# Nanobody design against a TrmB family regulator

The target was a sugar-specific transcriptional regulator of the TrmB family, from Bdellovibrionota.

Target sequence: MDNNRPSWTFFSNHGHIYFLLAANEDITAREIAMRVGITERAVLGIIQDLNEAGYIIKKKVGRANRYSIISDKTLRHPLESNVLLKDLVDLISKGKEN

Starting nanobody, numbered sequentially along the chain: QVQLVESGGGLVQAGGSLRLSCAASGRTSSTSTMGWFRQAPGKERDIVAAIWWRRGSTYYADSVKGRFTISRDNAKNTVYLQMNSLKPEDTAVYYCNADEVDSDGYDIYDSWGQGTQVTVSS

In silico complex, binder last:
């Protein structure tokens, strides 16, 4: 549900894309762009940022670019740098089981 | 585009060690990541380890963590995979891979070596 984007969100687009990749390794850059509401070129730039910083890795299966998240790292900002990304991903994926 | 030459494969008993080398030549200034992939018979090719060229950070598949070490020699444009405590399930063709990116960070080339066989006998 992204027909009415709020004026701000708690996560940056880096966070949004990281979580989308965590949920579906097969998601395409075009689908990410549609769901996040940015251009495909902007999605690819964010994927490069995540890859360069070591938060995702290319799987290189066949001809499709697929990415796995690397979640045994902490959040980047010093305020949250003691928090594992795995725990955050788990919380987001499980928060709706009730 | 870089050219990649692997070496160091062979036959080894379980528990033994091998060191693979991958020398990169040609235009190497655009290299972002180098790594090793392996393919066992009847399996898809799968990542083993990678090193981010600029940052020096490393990645390892869970199956090899603590046993394999990827390293680099920037002066020789060479990446190494030290494989210790080898197991029969490590038997595969090992491929060296390099990603090259443009100045904006977008992928331009994906280069592969010819592969080197590693066989671990039980």
């Amino acid at each position: 549900m992204d027909n009415n984007r709020p004026s701000w969100t708690f996560f940056s687009n880096h966070g949004h894309i990281y979580f989308l990749l965590a949920a579906n390794e097969d998601i395409t850059a075009r689908e990410i762009a549609m769901r996040v509401g940015i251009t495909e070129r902007a999605v690819l730039g964010i994927i490069q940022d995540l890859n360069e910083a070591g938060y995702i890795i290319k799987k290189k299966v066949g001809r499709a670019n697929r990415y796995s998240i690397i979640s045994d790292k902490t959040l980047r900002h010093p305020l949250e740098s003691n928090v594992l990304l795995k725990d955050l991903v788990d919380l987001i994926s499980k928060g709706k089981e009730n | 585009q870089v050219q990649l030459v692997e070496s160091g494969g062979g036959l080894v008993q379980a528990g033994g060690s091998l060191r693979l080398s991958c020398a990169a030549s040609g235009r190497t200034s655009s290299t972002s990541t180098m790594g090793w992939f392996r393919q066992a018979p009847g399996k898809e090719r799968d990542i083993v380890a990678a090193i981010w060229w600029r940052r020096g950070s490393t990645y390892y598949a869970d199956s090899v963590k603590g046993r394999f070490t990827i390293s680099r020699d920037n002066a020789k444009n060479t990446v190494y995979l030290q494989m210790n405590s080898l197991k029969p399930e490590d038997t595969a063709v090992y491929y060296c891979n390099a990603d090259e990116v443009d100045s904006d960070g977008y992928d331009i080339y994906d280069s592969w070596g010819q592969g080197t066989q590693v066989t671990v006998s039980s």

All structures and binding outcomes here are computed predictions, with no affinity measurements behind them.

## Round 1

Ser32His, Arg54Lys and Tyr59Val came together. Ser32 in CDR1 had grazed target Gln48 and Glu52, while in CDR2, Arg54 formed a salt bridge with target Glu52 and Tyr59 lay against target Ile57 and Ile70.

Predicted binding was weaker, and the starting design remained the template. No reliable pose emerged. Valine may have covered the isoleucines poorly, but its effect was not isolated.

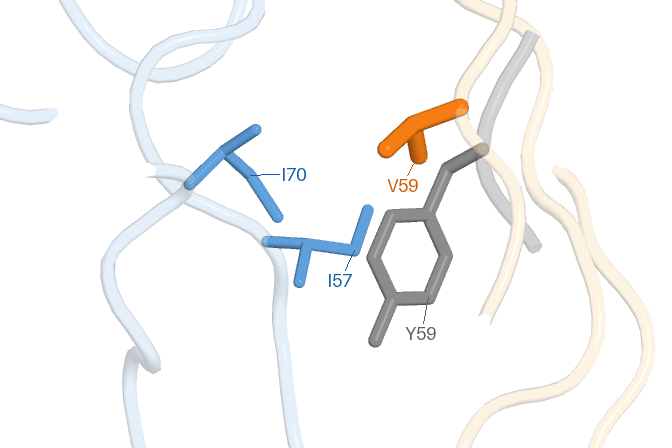
Tyr59Val beside target Ile57 and Ile70, with the old side chain gray, the new one orange and target residues blue. The close-ups each come from a single predicted structure, whose polar contacts are dashed; the description keeps to bonds found in a majority of the models.

## Round 2

This round combined Trp52Ile in CDR2 with Gly105Asn and Asp107Ile in CDR3. Trp52 had hydrogen-bonded to the target's Asn51 backbone and packed against its Asn51, Glu52, Gly54, Ile57 and Ile70. Gly105 had brushed target Gln48, and Asp107 had paired with target Lys58.

The set was predicted to impair binding. The pose was uncertain, though isoleucine could supply neither tryptophan's side-chain hydrogen bond nor aspartate's charge.

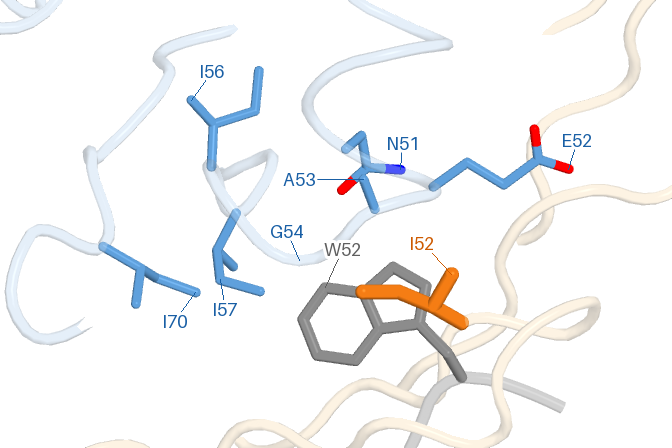
Trp52Ile with target Asn51, Glu52, Ile57 and Ile70.

## Round 3

Asp99Thr replaced a CDR3 carboxylate that had bridged target Lys58 and Lys60.

Predicted binding weakened, with no dependable docking. A neutral hydroxyl was probably a poor substitute for an acid between two lysines.

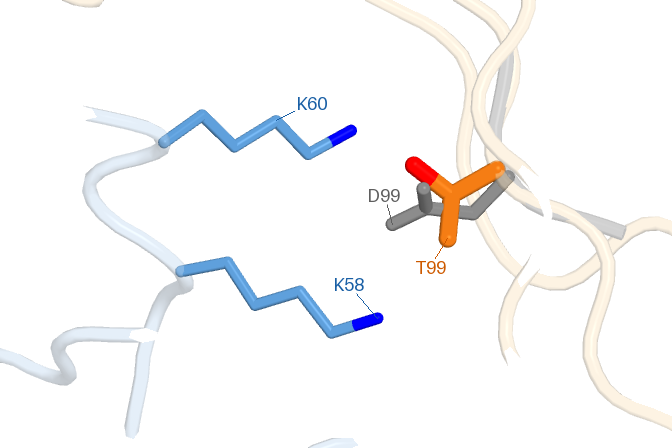
Asp99Thr with target Lys58 and Lys60.

## Round 4

Ser32Ile and Tyr59Ala accompanied Asp110Ser. Ser32 had lightly touched target Gln48 and Glu52, Tyr59 had covered target Ile57 and Ile70, and Asp110 in CDR3 had paired with target Lys60.

Together they were predicted to impair binding. The nanobody could not be placed convincingly, and the loss of hydrophobic cover or of charge could each have contributed.

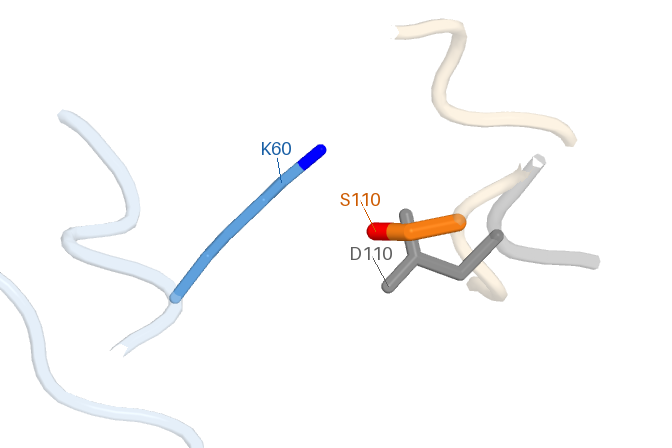
Asp110Ser with target Lys60.

## Round 5

Tyr59Met altered the ring over target Ile57 and Ile70, and Gly105His added a side chain at the edge of target Gln48.

Predicted binding was weaker and the pose unresolved. Methionine may have packed less well than a flat ring, or histidine may have constrained CDR3.

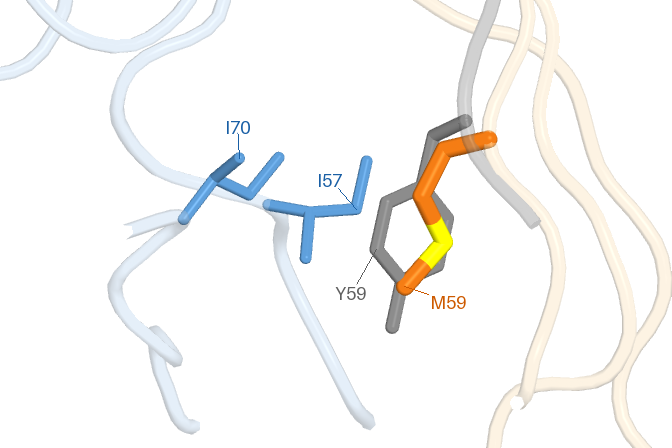
Tyr59Met with target Ile57 and Ile70.

## Round 6

Trp52Tyr exchanged aromatics at the residue that had donated a hydrogen bond to the target's Asn51 backbone and spread across its neighbors.

This was predicted to impair binding, leaving no trustworthy pose. Like isoleucine earlier, tyrosine presumably could not reproduce the indole's broad face and well-placed NH.

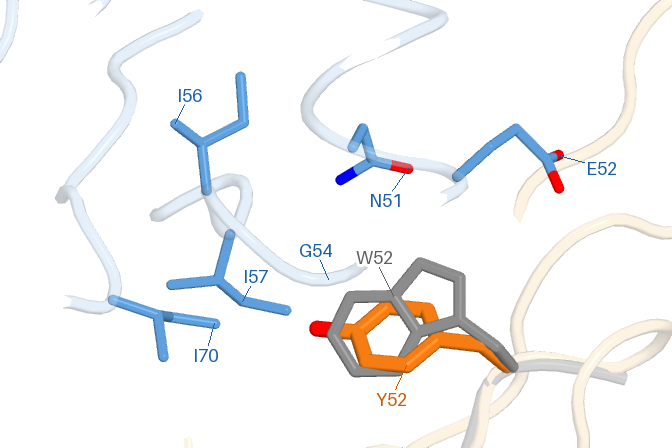
Trp52Tyr with target Asn51, Glu52, Ile57 and Ile70.

## Round 7

Asp110Tyr put a ring in place of an acid paired with target Lys60.

Predicted binding fell, and no clear docking was found. The lost salt bridge may have mattered in this template, as may the added bulk.

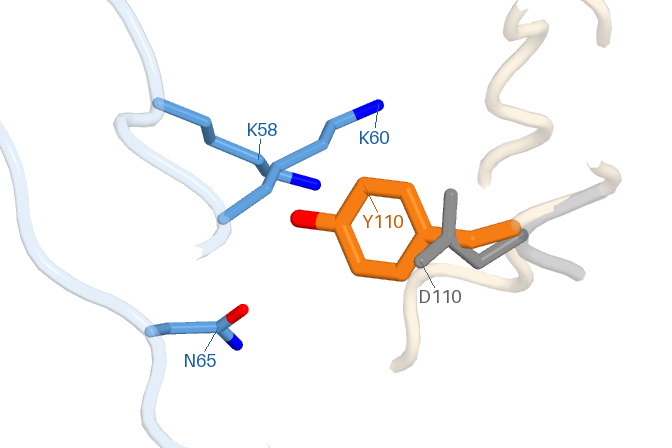
Asp110Tyr with target Lys58, Lys60 and Asn65.

## Round 8

Asp107Glu lengthened by one carbon the acid that had paired with target Lys58.

It was predicted to improve binding and became the template. Glu107 had no persistent partner, but the framework contacts shifted. Binder Phe37 moved from target Lys60 to Lys58 and Val61, and binder Glu44 gained a salt bridge with target Arg66. Binder Asp46 lost its bridge to target Lys59, and binder Arg55 its hydrogen bond to the target's Glu52 backbone. The benefit seemed to lie in this reseating.

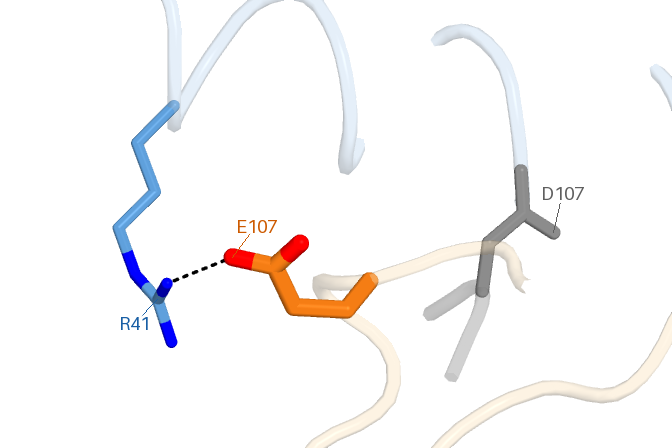
Asp107Glu with target Arg41.

## Round 9

Arg55Gln, Tyr59Phe and Asp110Leu were tried together. Arg55 in CDR2 had rested on target Ala53, near the like charge of target Lys73. Tyr59 had touched target Ile57, and Asp110 had by now paired with target Lys58.

Predicted binding was weaker, so the template stayed. With no credible pose, the cause was unclear, and any relief of repulsion near Lys73 was evidently insufficient.

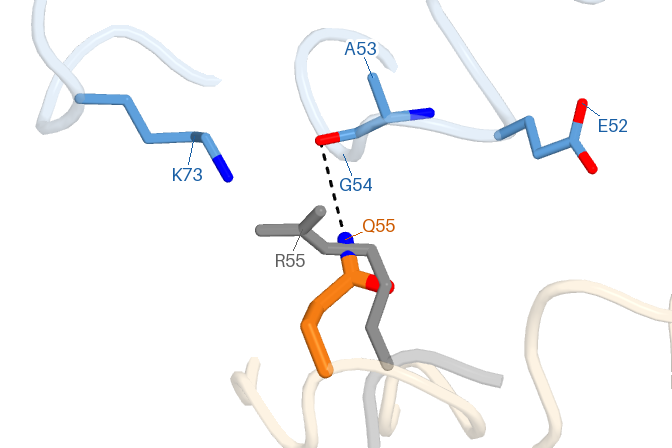
Arg55Gln with target Glu52, Ala53, Gly54 and Lys73.

## Round 10

Val101Arg and Tyr109Phe both fell in CDR3. Val101 had packed against target Gln48, whereas Tyr109 had no lasting target contact.

The pair was predicted to improve binding and was carried forward. Arg101 kept the packing and added salt bridges to target Asp49 and Glu52, while binder Ser32 gained a hydrogen bond to target Gln48 and packing against Glu52. Phe109 made no regular contact. Charge matching with the helix was the likely explanation, although the changes were not separated.

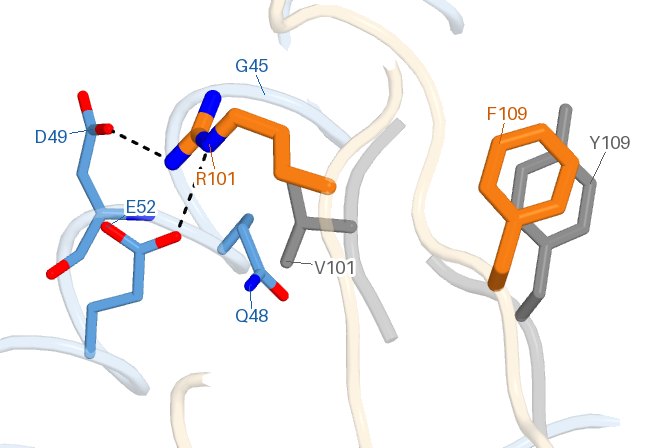
Val101Arg and Tyr109Phe, with target Gly45, Gln48, Asp49 and Glu52.

## Round 11

Tyr106Thr shortened a CDR3 residue that had leaned on target Arg41.

Predicted binding was stronger, and this became the template. Thr106 showed no consistent target contact at this stage, so the contacts did not explain the gain.

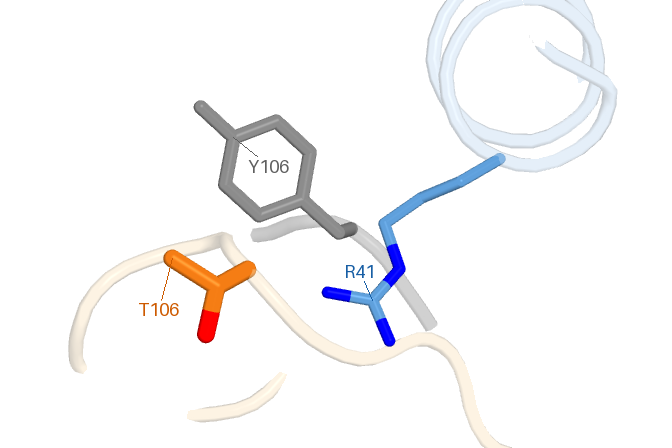
Tyr106Thr with target Arg41.

## Round 12

Thr33Ile in CDR1 and Trp53Leu in CDR2 were combined with Asp110Ser. Thr33 had grazed target Asn51, Trp53 had no stable partner, and Asp110 had formed a salt bridge with target Lys58.

These changes were predicted to improve binding, and all three entered the template. Ile33 brushed target Asn51 and Ile57, Leu53 remained without a partner, and Ser110 only skimmed target Lys58. Hydrogen bonds from binder Ser32 to target Gln48 and binder Asp99 to target Asn51 disappeared. The contacts offered no clear reason, but the acid at 110 was dispensable in this setting.

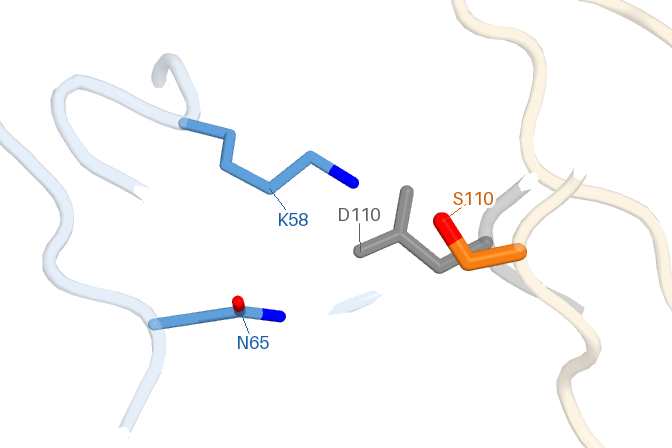
Asp110Ser with target Lys58 and Asn65.

## Round 13

Arg101Ile replaced the residue that had bridged target Asp49 and Glu52, packed against Gln48 and hydrogen-bonded to the target's Gly45 backbone.

Predicted binding was much weaker. Ile101 packed against target Gln48 and Glu52 but made none of the polar contacts, and binder Arg55 lost a hydrogen bond to the target's Ala53 backbone. Packing alone apparently could not replace arginine's charge and hydrogen bonding.

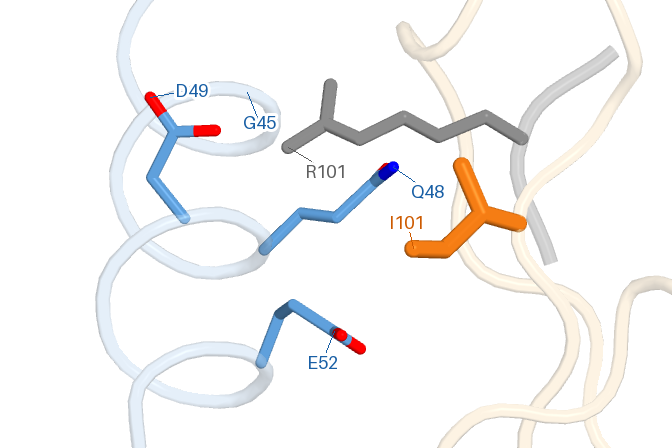
Arg101Ile with target Gly45, Gln48, Asp49 and Glu52.

## Round 14

Ser32Asp introduced an acid where serine had sat against target Glu52.

It was predicted to impair binding severely, and no firm pose remained. Repulsion between the carboxylates was plausible, though the earlier losing sets with histidine or isoleucine here left size as another possibility.

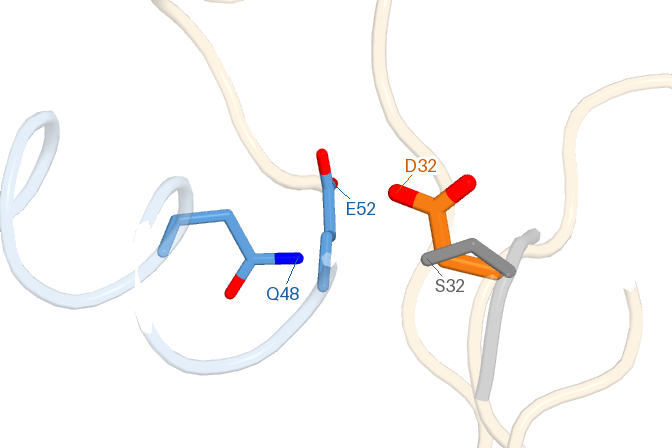
Ser32Asp with target Gln48 and Glu52.

## Round 15

Ile33Asn, Asp99His and Thr106Ala came next. Ile33 had brushed target Asn51 and Ile57, and Asp99 had paired with target Lys58. In this template, Thr106 had hydrogen-bonded to target Arg41 through both backbone and side chain.

Predicted binding dropped sharply. Asn33 and His99 each hydrogen-bonded to target Asn51, Ala106 only grazed target Lys58, Asn65 and Tyr67, and binder Tyr59 regained target Ile70. Binder Asn97 lost its hydrogen bond to target Lys58, and binder Arg55 its bond to the target's Ala53 backbone. The new contacts probably could not offset those lost at Lys58 and Arg41, consistent with round 3.

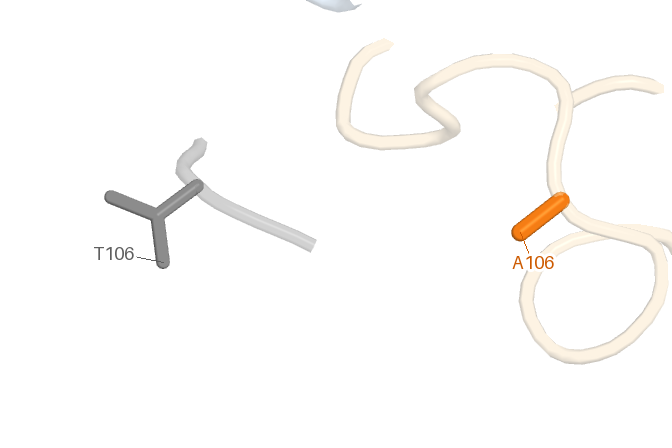
Close-up of Thr106Ala in the binder.

## Round 16

Asn97Asp charged a CDR3 residue that had hydrogen-bonded to target Lys58.

The change was predicted to impair binding greatly, with no reliable docking. An acid might seem to suit lysine, but it may have repelled binder Asp99 or been costly to bury.

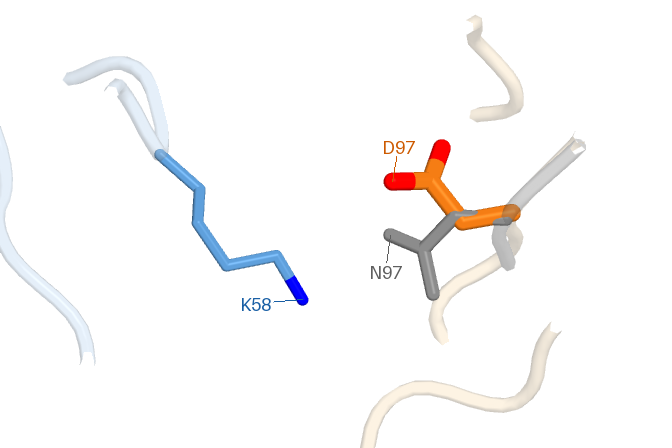
Asn97Asp with target Lys58.

## Round 17

Arg101Ala cut back the side chain that had reached target Gly45, Gln48, Asp49 and Glu52.

Predicted binding was far weaker and the pose indeterminate. Alanine lacked both charge and reach, reinforcing the inference from isoleucine.

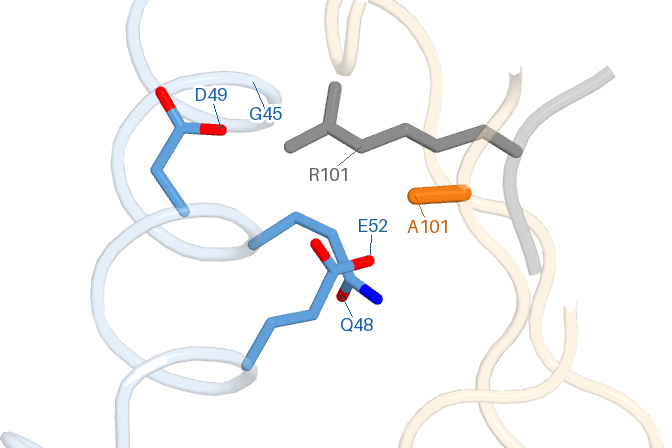
Arg101Ala with target Gly45, Gln48, Asp49 and Glu52.

## Round 18

Ser103Gly removed a CDR3 side chain with no sustained target contact.

Predicted binding was essentially unchanged, and the template kept serine. Glycine had no steady partner either, suggesting that this side chain contributed little.

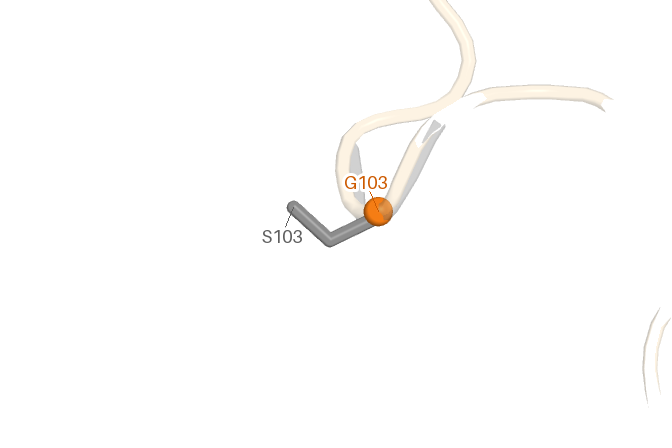
Close-up of Ser103Gly in the binder.

## Round 19

Ala50Pro, Tyr59Arg and Arg101Pro were combined. Ala50 in CDR2 had skimmed target Ile57, Tyr59 had packed against it, and Arg101 had held target Asp49 and Glu52.

Predicted binding weakened greatly, and no convincing complex formed. Losing Arg101 might have sufficed, but the prolines could also have distorted the backbone, and Arg59 brought charge to a hydrophobic patch.

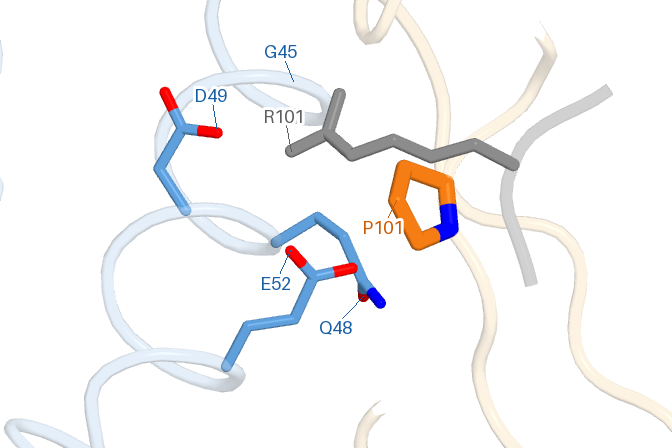
Arg101Pro with target Gly45, Gln48, Asp49 and Glu52.

## What the target favors

The round 12 design was the best overall, carrying Thr33Ile, Trp53Leu, Val101Arg, Tyr106Thr, Asp107Glu, Tyr109Phe and Asp110Ser. Its predicted binding was far stronger than the starting design's, although its modelled interface was only moderately certain.

Final nanobody: QVQLVESGGGLVQAGGSLRLSCAASGRTSSTSIMGWFRQAPGKERDIVAAIWLRRGSTYYADSVKGRFTISRDNAKNTVYLQMNSLKPEDTAVYYCNADERDSDGTEIFSSWGQGTQVTVSS

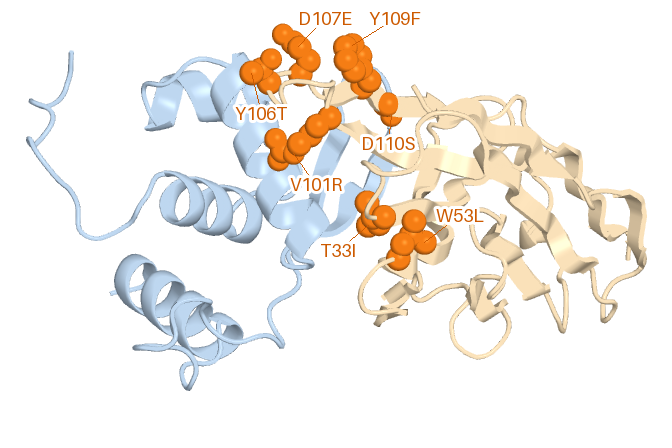
The final complex, with the target pale blue, the binder pale orange and changed side chains as orange spheres.

The predictions favored arginine at binder 101 against target Asp49 and Glu52, and tryptophan at binder 52 over target Gly54, Ile57 and Ile70, bonded to Asn51's backbone. Tyr59 also covered target Ile57, though it was never changed alone. Target Lys58 was best served by acidic Asp99 beside neutral Asn97, while target Arg41 ended up engaging binder Thr106 and Glu107.

The nanobody framework supplied the rest of the modelled grip. Its Arg45 and Ile47 made backbone hydrogen bonds with target Val61 and Lys59, its Phe37 and Trp112 packed against target Val61, and its Glu44 and Asp46 paired with target Arg66 and Lys60.

The predictions argued against an acid at binder 32 or 97, a smaller residue at 52, and removing the charge at 99 or 101.